# Mutating a nanobody against a DUF433 domain-containing protein

The target is a DUF433 domain-containing protein from an Anaerolineae bacterium, possibly a single domain of it: MSRETEYFSMTYIERKPNTTMYRVKGKGVTVAFLVDYIDDPEWPVARIAKAYGLTPAEIHAAWAFYYDHQAEIDEARRRNHEFYESLPSYREYFERKQRETNNEERSEER

The starting binder is a nanobody, numbered sequentially rather than by an antibody scheme: EVQLVESGGGLVQAGGSLRLSCAASGSIAGVPIMGWYRQAPGKQRVVVASINGKGKTKYSNSVKGRFTISRDNAKNTVYLQMNSLKPEDTAVYYCWLGRQDGRAYWGQGTQVTVSS

Co-folded model of the target and the binder:
């Protein structure tokens, strides 16, 4: 038994407990969001870094994390894509919000 | 939690232009999609335009070529430039954004009235 290897760990990625929303530590950008930029010739790392206030280390850490968690993160990306394309669901959410506002006002009057 | 405040609405004659602004209370740099929808009197709300994080845009057919959506992440603001306005563009215009957790947020709207 020998002491031949030093290991280093660095913490770039965080999540809220009980969620699948992985994000760059202390930033508002998720791993799932940054996956859209993998291998995009219009978006070199320097451009991504400037646009979102990230370092190259943070960007590469997010992509490395993605490759270790692809199934989970790809599923989250699919769900978000479906949400953004659903016009009927958008209309239903807005109508629900209006009902919630009206109920809140009536409760406050009591 | 993100609050959205629309501005730039008003009364304008047909053929005129307006620019709507939507200021967010926090950073929009990680927001995957933002947009505008409108609701005319007696009609359903419809999506007008959207823009994603890479700057790709989508427009409804009724506004394509006349309206331009843009976002300025440094100012936490999304814009809707409306040119060649018509009376049928009269509506309350709402800003919205979709967060990365699948939740959406809406502003309270700004009135646009186009007179002939």
């Amino acid at each position: 038994m020998s002491r031949e290897t030093e290991y280093f760990s660095m913490t770039y990625i965080e999540r809220k407990p009980n969620t699948t929303m992985y994000r760059v530590k202390g930033k508002g950008v998720t791993v799932a969001f940054l996956v859209d930029y993998i291998d995009d010739p219009e978006w070199p790392v320097a451009r991504i870094a400037k646009a979102y206030g990230l370092t190259p280390a943070e960007i590469h850490a997010a992509w490395a994390f993605y490759y270790d968690h692809q199934a989970e993160i790809d599923e989250a990306r699919r769900r978000n894509h479906e949400f953004y394309e659903s016009l009927p669901s958008y209309r239903e959410y807005f109508e629900r919000k209006q009902r919630e506002t009206n109920n809140e006002e009536r409760s406050e009057e009591r | 939690e993100v609050q959205l405040v629309e501005s730039g609405g008003g009364l304008v004659q047909a053929g005129g232009s307006l620019r709507l602004s939507c200021a967010a209370s926090g950073s929009i740099a990680g927001v995957p999609i933002m947009g505008w929808y409108r609701q005319a009197p007696g009609k359903q709300r419809v999506v007008v335009a959207s823009i994603n994080g890479k700057g790709k845009t989508k427009y409804s057919n009724s506004v394509k070529g006349r309206f331009t959506i843009s976002r300025d992440n440094a100012k936490n603001t999304v814009y809707l430039q409306m040119n060649s306005l018509k009376p049928e563009d009269t509506a309350v215009y709402y800003c919205w954004l979709g967060r990365q957790d699948g939740r959406a947020y809406w502003g309270q709207g700004t009135q646009v009235t186009v007179s002939s």

All structures and binding outcomes here are computer predictions, not measurements.

1. What happens with leucine in place of the binder's Ile33 in CDR1, which rests on target Tyr84, and valine in place of Ala104 in CDR3, which rests on target Phe83? The pair is predicted to diminish binding, so the starting design remains the current lead. Both new residues keep the same partners, but the binder shifts, perhaps to accommodate their different shapes.

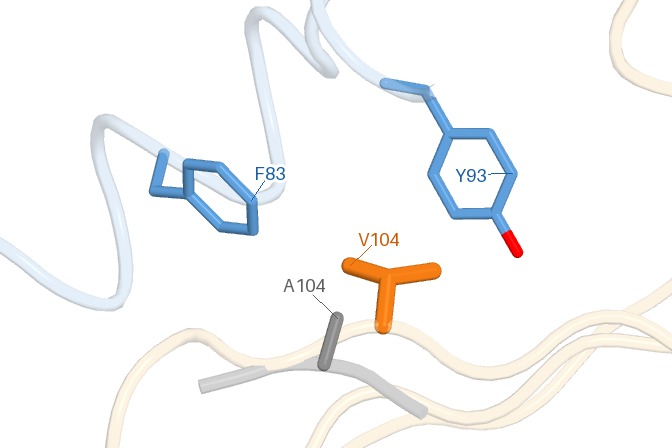
Valine in place of Ala104, with the old side chain gray, the new one orange, and target Phe83 and Tyr93 blue. In every panel, a dashed line is a polar contact in that particular model; the text counts only contacts that most of the models share.

2. Lys54 in CDR2 forms a salt bridge with target Asp40, hydrogen-bonds to the backbone of target Asp36, and lies against the target's Asp36, Tyr37 and Trp43. How does arginine fare in its place? Predicted binding diminishes sharply, and no reliable pose emerges. Since the positive charge is kept, the site may suit lysine's slim tip better than arginine's broad, flat one.

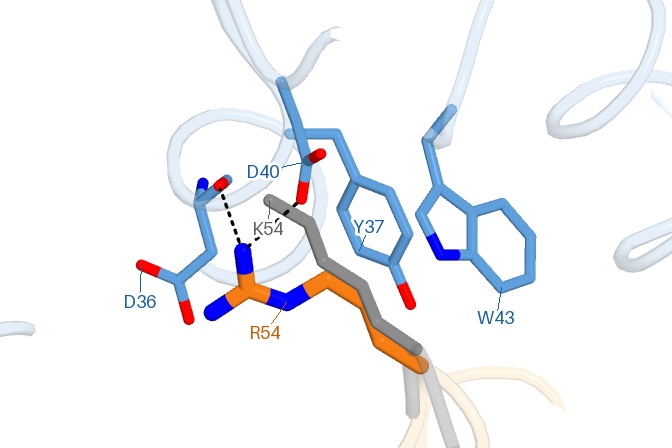
Arginine in place of Lys54, beside target Asp36, Tyr37, Asp40 and Trp43.

3. Gln100 in CDR3 touches target Thr30 and Phe33, hydrogen-bonds to Thr30, and makes a backbone hydrogen bond to target Asn80. What follows from lysine in its place, with threonine in place of Ile33 against target Tyr84? The variant is predicted to diminish binding greatly and cannot be placed with confidence. Either the added charge or the reduced hydrophobic cover on Tyr84 could be responsible.

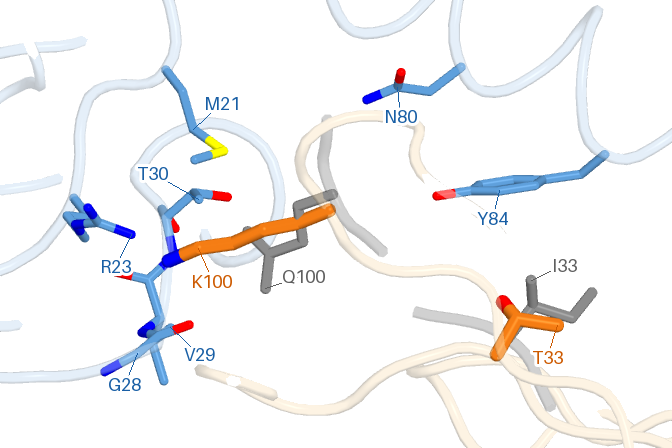
Lysine in place of Gln100 and threonine in place of Ile33, laid onto the earlier pose near target Thr30, Asn80 and Tyr84.

4. What does phenylalanine do in place of Arg103, a CDR3 residue that only grazes target Phe83? Modelled binding falls steeply, leaving no dependable pose. So faint a contact does not explain the loss, which might instead involve the loop's shape or charge.

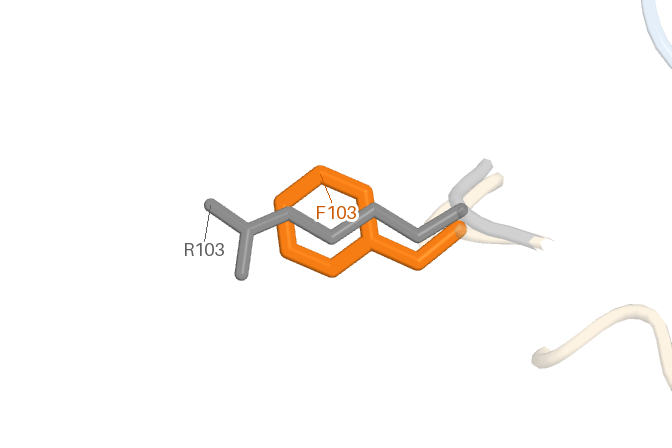
Phenylalanine in place of Arg103, with no target residue near enough to draw.

5. Gly98 in CDR3 brushes target Tyr84, while the binder's Asp101 leans on target Met21. What comes of valine in place of Gly98 and threonine in place of Asp101? Together they are predicted to diminish binding. The binder moves, bringing its Val98 and Trp96 against target Phe94, while Thr101 scarcely reaches Met21. The new hydrophobic contacts apparently do not repay the rearrangement.

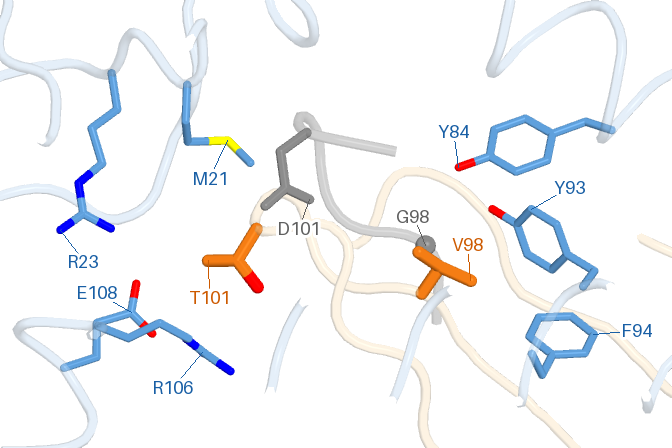
Valine in place of Gly98 and threonine in place of Asp101, with target Met21, Tyr84, Tyr93 and Phe94.

6. Gly53 in CDR2 makes a backbone hydrogen bond to target Tyr52. How does the binder respond to leucine in its place, plus serine in place of Gly98 at the edge of target Tyr84? Binding is expected to diminish. The binder adopts a different pose, with Leu53 on target Tyr37 and Ser98 still only skimming Tyr84. One of the added side chains may not fit the original arrangement.

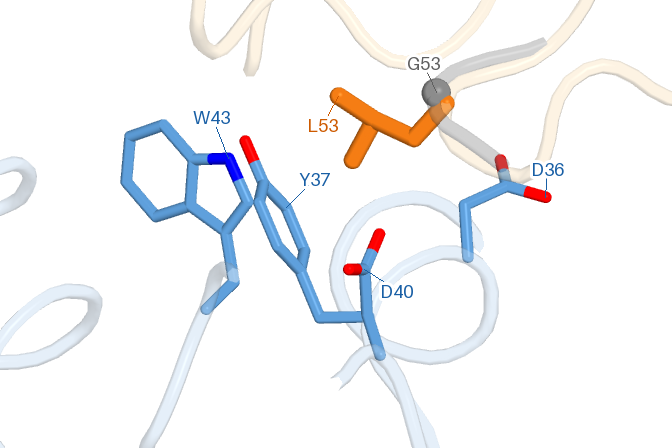
Leucine in place of Gly53 near target Asp36, Tyr37, Asp40 and Trp43, with the old binder laid onto the new pose.

7. Gly30 in CDR1 lightly touches target Gly28, Val29 and Phe33. What if isoleucine takes its place, with methionine in place of Lys54, the partner of target Asp40? Predicted binding is greatly diminished, and the pose becomes uncertain. Methionine is long and flexible like lysine but cannot form a salt bridge, a plausible cause, though Ile30 may contribute.

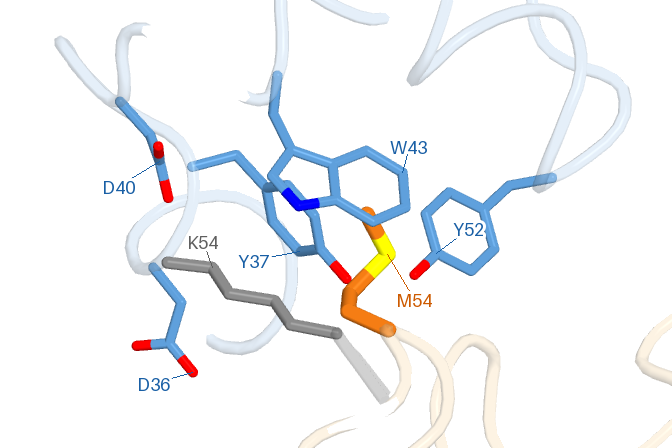
Methionine in place of Lys54, laid onto the earlier pose among target Asp36, Tyr37, Asp40, Trp43 and Tyr52.

8. What is the effect of serine in place of the binder's Ala104, which sits against target Phe83? This single added hydroxyl is predicted to diminish binding severely, with no trustworthy pose. A polar group probably pays a price for giving up water beside an aromatic ring.

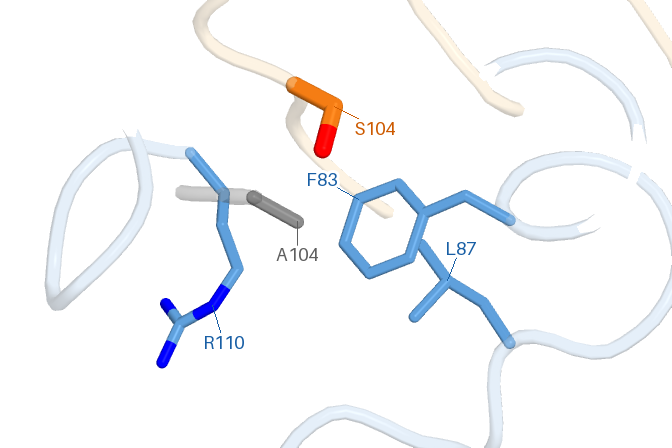
Serine in place of Ala104, with target Phe83, Leu87 and Arg110.

9. And what about arginine in place of Ala104, at the same contact with target Phe83? A large loss of binding is predicted, again without a settled pose. Taken with serine, this suggests that the target's surface here prefers a nonpolar partner.

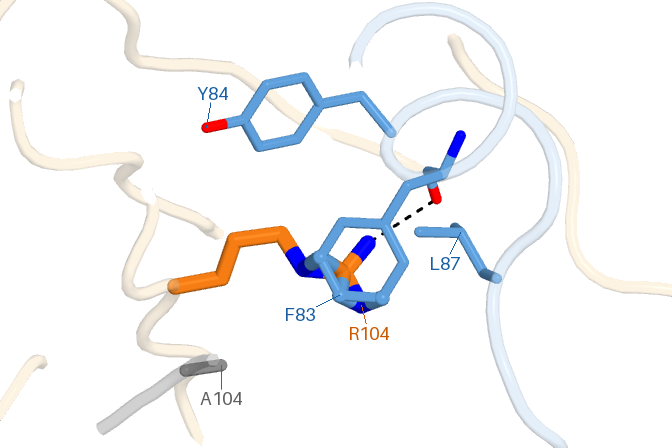
Arginine in place of Ala104, with target Phe83, Tyr84 and Leu87.

10. How does phenylalanine fare in place of the binder's Gly53, with its backbone hydrogen bond to target Tyr52? The mutation is predicted to diminish binding drastically, and the binder has no reliable placement. Although the target is rich in aromatic rings here, this result and the earlier leucine suggest too little room for a bulky side chain.

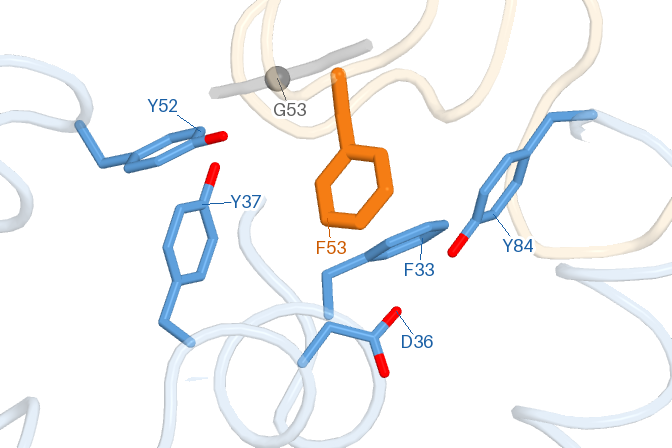
Phenylalanine in place of Gly53, among target Phe33, Asp36, Tyr37, Tyr52 and Tyr84.

11. Gly102 in CDR3 hardly reaches target Asn80 and Phe83, and the binder's Ala104 rests on that same Phe83. What happens with leucine in place of each? The pair is predicted to boost binding and becomes the current lead. In a shifted pose, Leu102 covers target Asn80, Phe83 and Tyr84, while Leu104 reaches target Tyr93 and Phe94. Burying more of this aromatic, helical surface probably helps, though neither leucine can be credited alone.

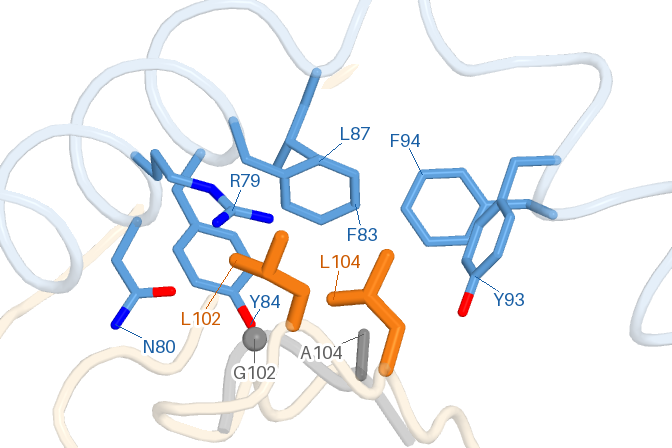
Leucines in place of Gly102 and Ala104, with target Asn80, Phe83, Tyr84, Tyr93 and Phe94.

12. With both leucines carried forward, what does alanine do in place of Val31, a CDR1 residue in glancing contact with target Phe33? Predicted binding is essentially unchanged, so the current lead keeps valine. Ala31 touches Phe33 just as lightly, suggesting that this side chain contributes little. The binder's Asn73 gains contact and a hydrogen bond with target Tyr52, and its Gln100 settles on Phe33, without evident net benefit.

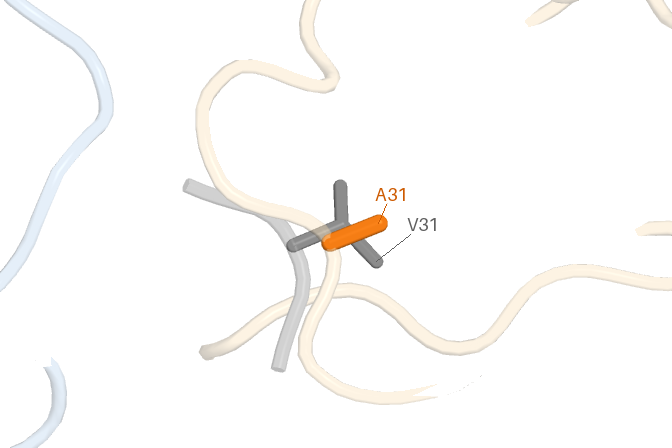
Alanine in place of Val31, with no target residue close enough to show.

13. What follows from glutamate in place of the binder's Gly98, which just skims target Tyr84? Binding is predicted to diminish sharply. Glu98 forms a salt bridge with target Lys97, but the binder shifts, and its Gly53, Arg99 and Gln100 lose backbone hydrogen bonds to target Tyr37, Tyr84 and Asn80, respectively. Those losses seem to outweigh both the charge pair and new contacts with target Met21 and Gly28.

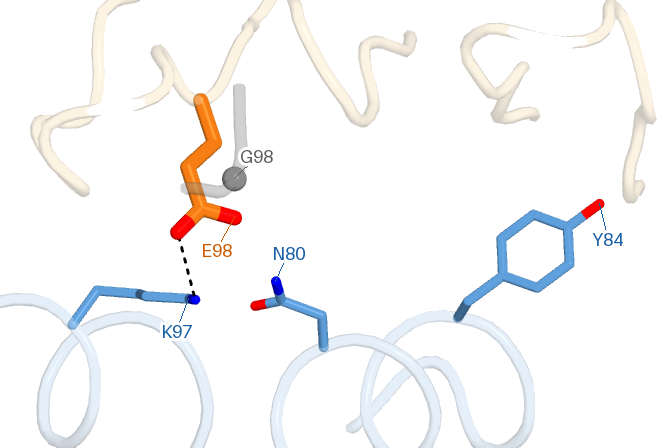
Glutamate in place of Gly98, with target Asn80, Tyr84 and Lys97.

14. In CDR3, Trp96 grazes target Tyr84, and Leu104 lies on target Tyr93 and Phe94. What comes of phenylalanine in place of both? Modelled binding diminishes relative to the current lead. Phe96 has no lasting contact with the target, and Phe104 keeps Tyr93 but trades Phe94 for Tyr84. A rigid ring may fit less well than leucine, or the tryptophan may help support the loop.

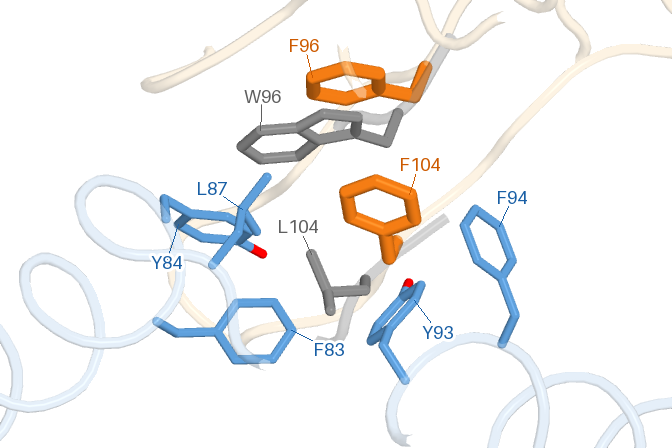
Phenylalanines in place of Trp96 and Leu104, with target Phe83, Tyr84, Leu87, Tyr93 and Phe94.

15. In the current lead, Gly53 makes backbone hydrogen bonds to target Tyr37 and Tyr52. What is the effect of alanine in its place? The mutation is predicted to boost binding and is carried forward. Ala53 contacts target Phe33 instead, as now does the binder's Pro32, and its Gln100 gains hydrogen bonds to the side chain and backbone of target Thr30. The binder's Gln44 leaves target Arg91, and Gln100 loses its backbone bond to target Asn80. A methyl group seems small enough to fit where larger groups did not, yet large enough to reach Phe33.

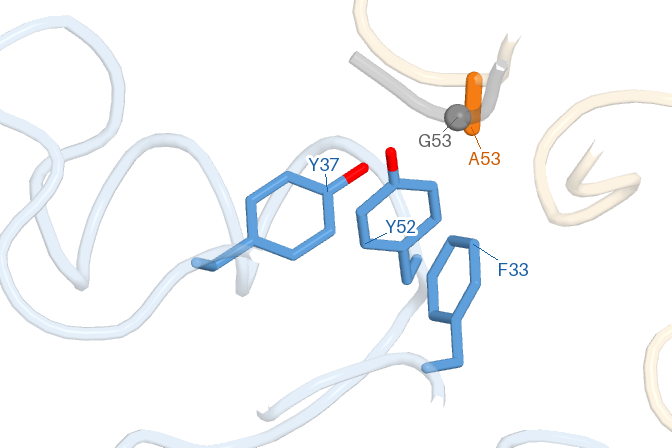
Alanine in place of Gly53, beside target Phe33, Tyr37 and Tyr52.

16. The binder's Gln100 now bonds to target Thr30 and touches target Phe33, while its Leu104 meets target Phe83, Tyr84 and Phe94. How does isoleucine fare in place of each? Predicted binding diminishes steeply. In a shifted pose, Ile100 touches target Met21 and makes a backbone bond to target Asn80, while Ile104 meets target Phe83, Tyr84, Tyr90 and Tyr93. The binder's Pro32 also leaves Phe33. Isoleucine's side chain cannot replace the hydrogen bonds to Thr30, a likely cost, although the two mutations cannot be separated.

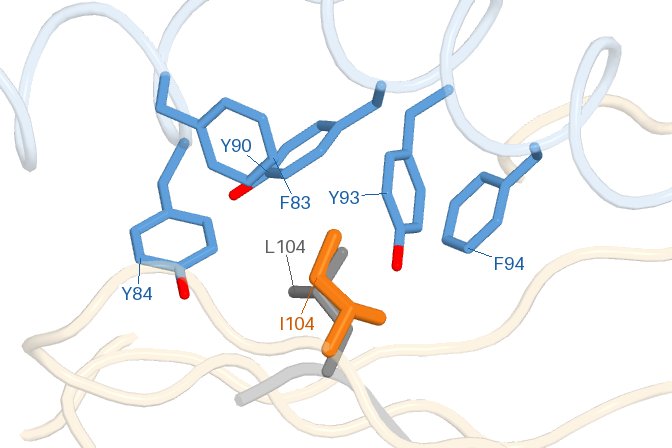
Isoleucine in place of Leu104, with target Phe83, Tyr84, Tyr90, Tyr93 and Phe94.

17. Thr57 in CDR2 has no persistent target contact, and Arg99 in CDR3 makes a backbone hydrogen bond to target Tyr84. What happens with lysine in place of Thr57 and glycine in place of Arg99? A boost in binding is predicted, making this variant the current lead. Lys57 likewise finds no steady partner, and Gly99 keeps the backbone bond. The pose shifts, bringing the binder's Pro32 onto target Tyr84 and its framework Tyr37 onto target Tyr90. Glycine's flexibility may permit this adjustment, but an indirect effect of the lysine is also possible.

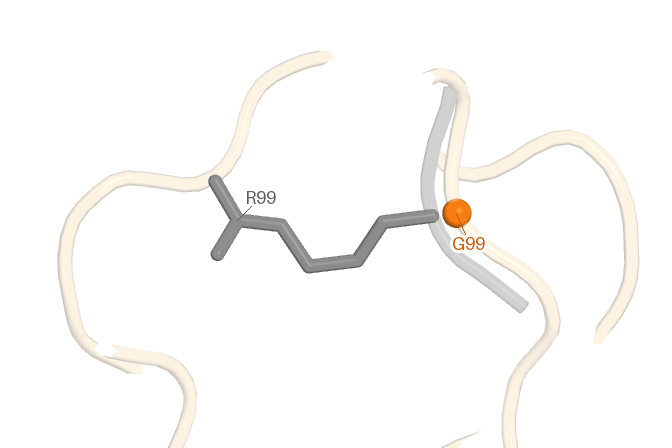
Glycine in place of Arg99, with no target residue within drawing range.

18. The binder's Leu102 lies against target Met21, Asn80, Phe83 and Tyr84, and its Arg103 brushes Phe83. What about isoleucine in place of Leu102 and asparagine in place of Arg103? These mutations are predicted to diminish binding and are not kept. Asn103 makes a backbone hydrogen bond to Tyr84 and a hydrogen bond to target Lys97, and the shifted binder gains contacts with target Leu87 and Pro88. However, Ile102 misses Met21, and the binder's Pro32 and Tyr37 leave target Tyr84 and Tyr90, which may matter more.

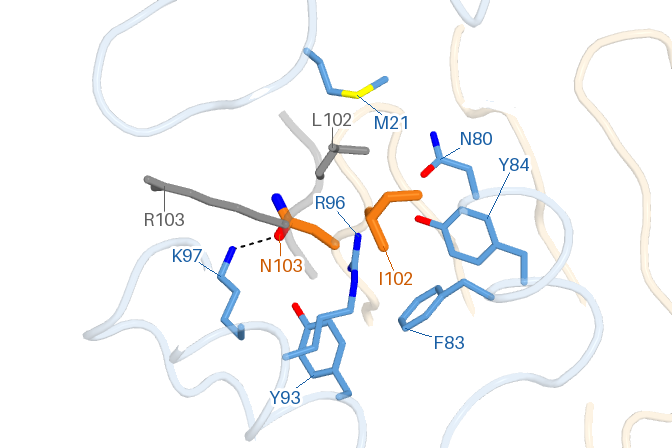
Isoleucine in place of Leu102 and asparagine in place of Arg103, with target Met21, Asn80, Phe83, Tyr84 and Lys97.

19. What does tryptophan do in place of the binder's Gln100, which hydrogen-bonds to target Thr30 and rests against it and target Phe33? It is predicted to diminish binding greatly. The ring spreads over target Met21, Thr30, Ala32, Phe33, Arg77 and Asn80, but the bonds to Thr30 vanish. As the pose shifts, the binder's Pro32, Tyr37 and Leu102 lose target Tyr84, Tyr90 and Met21, respectively. Broader contact and new backbone bonds to target Tyr52 and Tyr84 apparently cannot replace glutamine's specific fit.

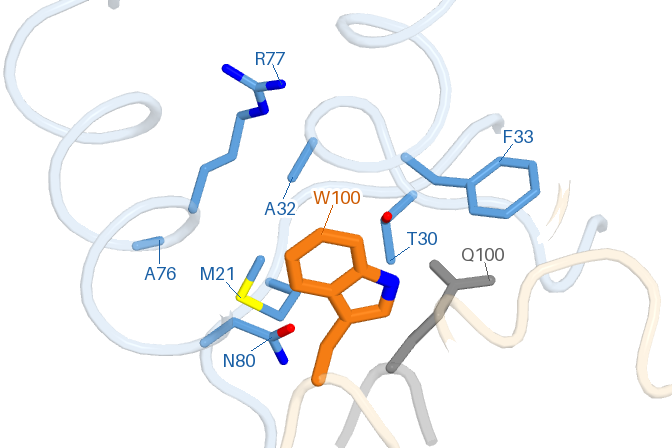
Tryptophan in place of Gln100 near target Met21, Thr30, Phe33, Arg77 and Asn80, with the old binder laid onto the new pose.

The best design is variant 17, which has a confidently modelled interface and is predicted to bind far better than the start. It carries alanine in place of Gly53, lysine in place of Thr57, glycine in place of Arg99, and leucines in place of Gly102 and Ala104.

Its sequence is: EVQLVESGGGLVQAGGSLRLSCAASGSIAGVPIMGWYRQAPGKQRVVVASINAKGKKKYSNSVKGRFTISRDNAKNTVYLQMNSLKPEDTAVYYCWLGGQDLRLYWGQGTQVTVSS

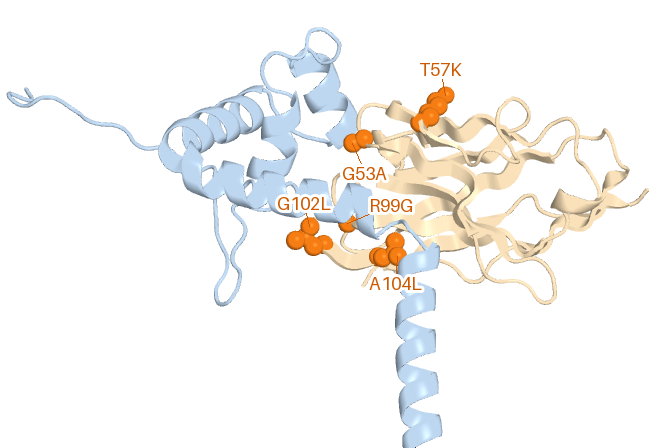
The whole final complex, with the target pale blue, the binder pale orange, and side chains that differ from the start as orange spheres.

Against this target, the predictions favor nonpolar cover for the aromatic residues on its helices. The binder's Leu102 lies on target Met21, Asn80, Phe83 and Tyr84, its Pro32 and Ile33 also meet Tyr84, and a small alanine at position 53 reaches target Phe33. Leucine suits binder position 104 when paired with Leu102, although its partners vary with the pose and it ends on target Leu87. The framework extends this cover, with the binder's Tyr37, Arg45 and Val47 on target Tyr90 and its Trp106 on target Tyr93.

The predictions also favor keeping specific polar anchors: the binder's Lys54 for target Asp36 and Asp40, its Gln100 for target Thr30, and the backbone bond from position 99 to target Tyr84, for which glycine suffices. They disfavor bulk at binder position 53, polar or charged residues at 104, and the tested replacements of Lys54, Gly98, Gln100 and Arg103, though several of these came only in pairs. Added contacts alone do not ensure better predicted binding, especially when they displace existing ones.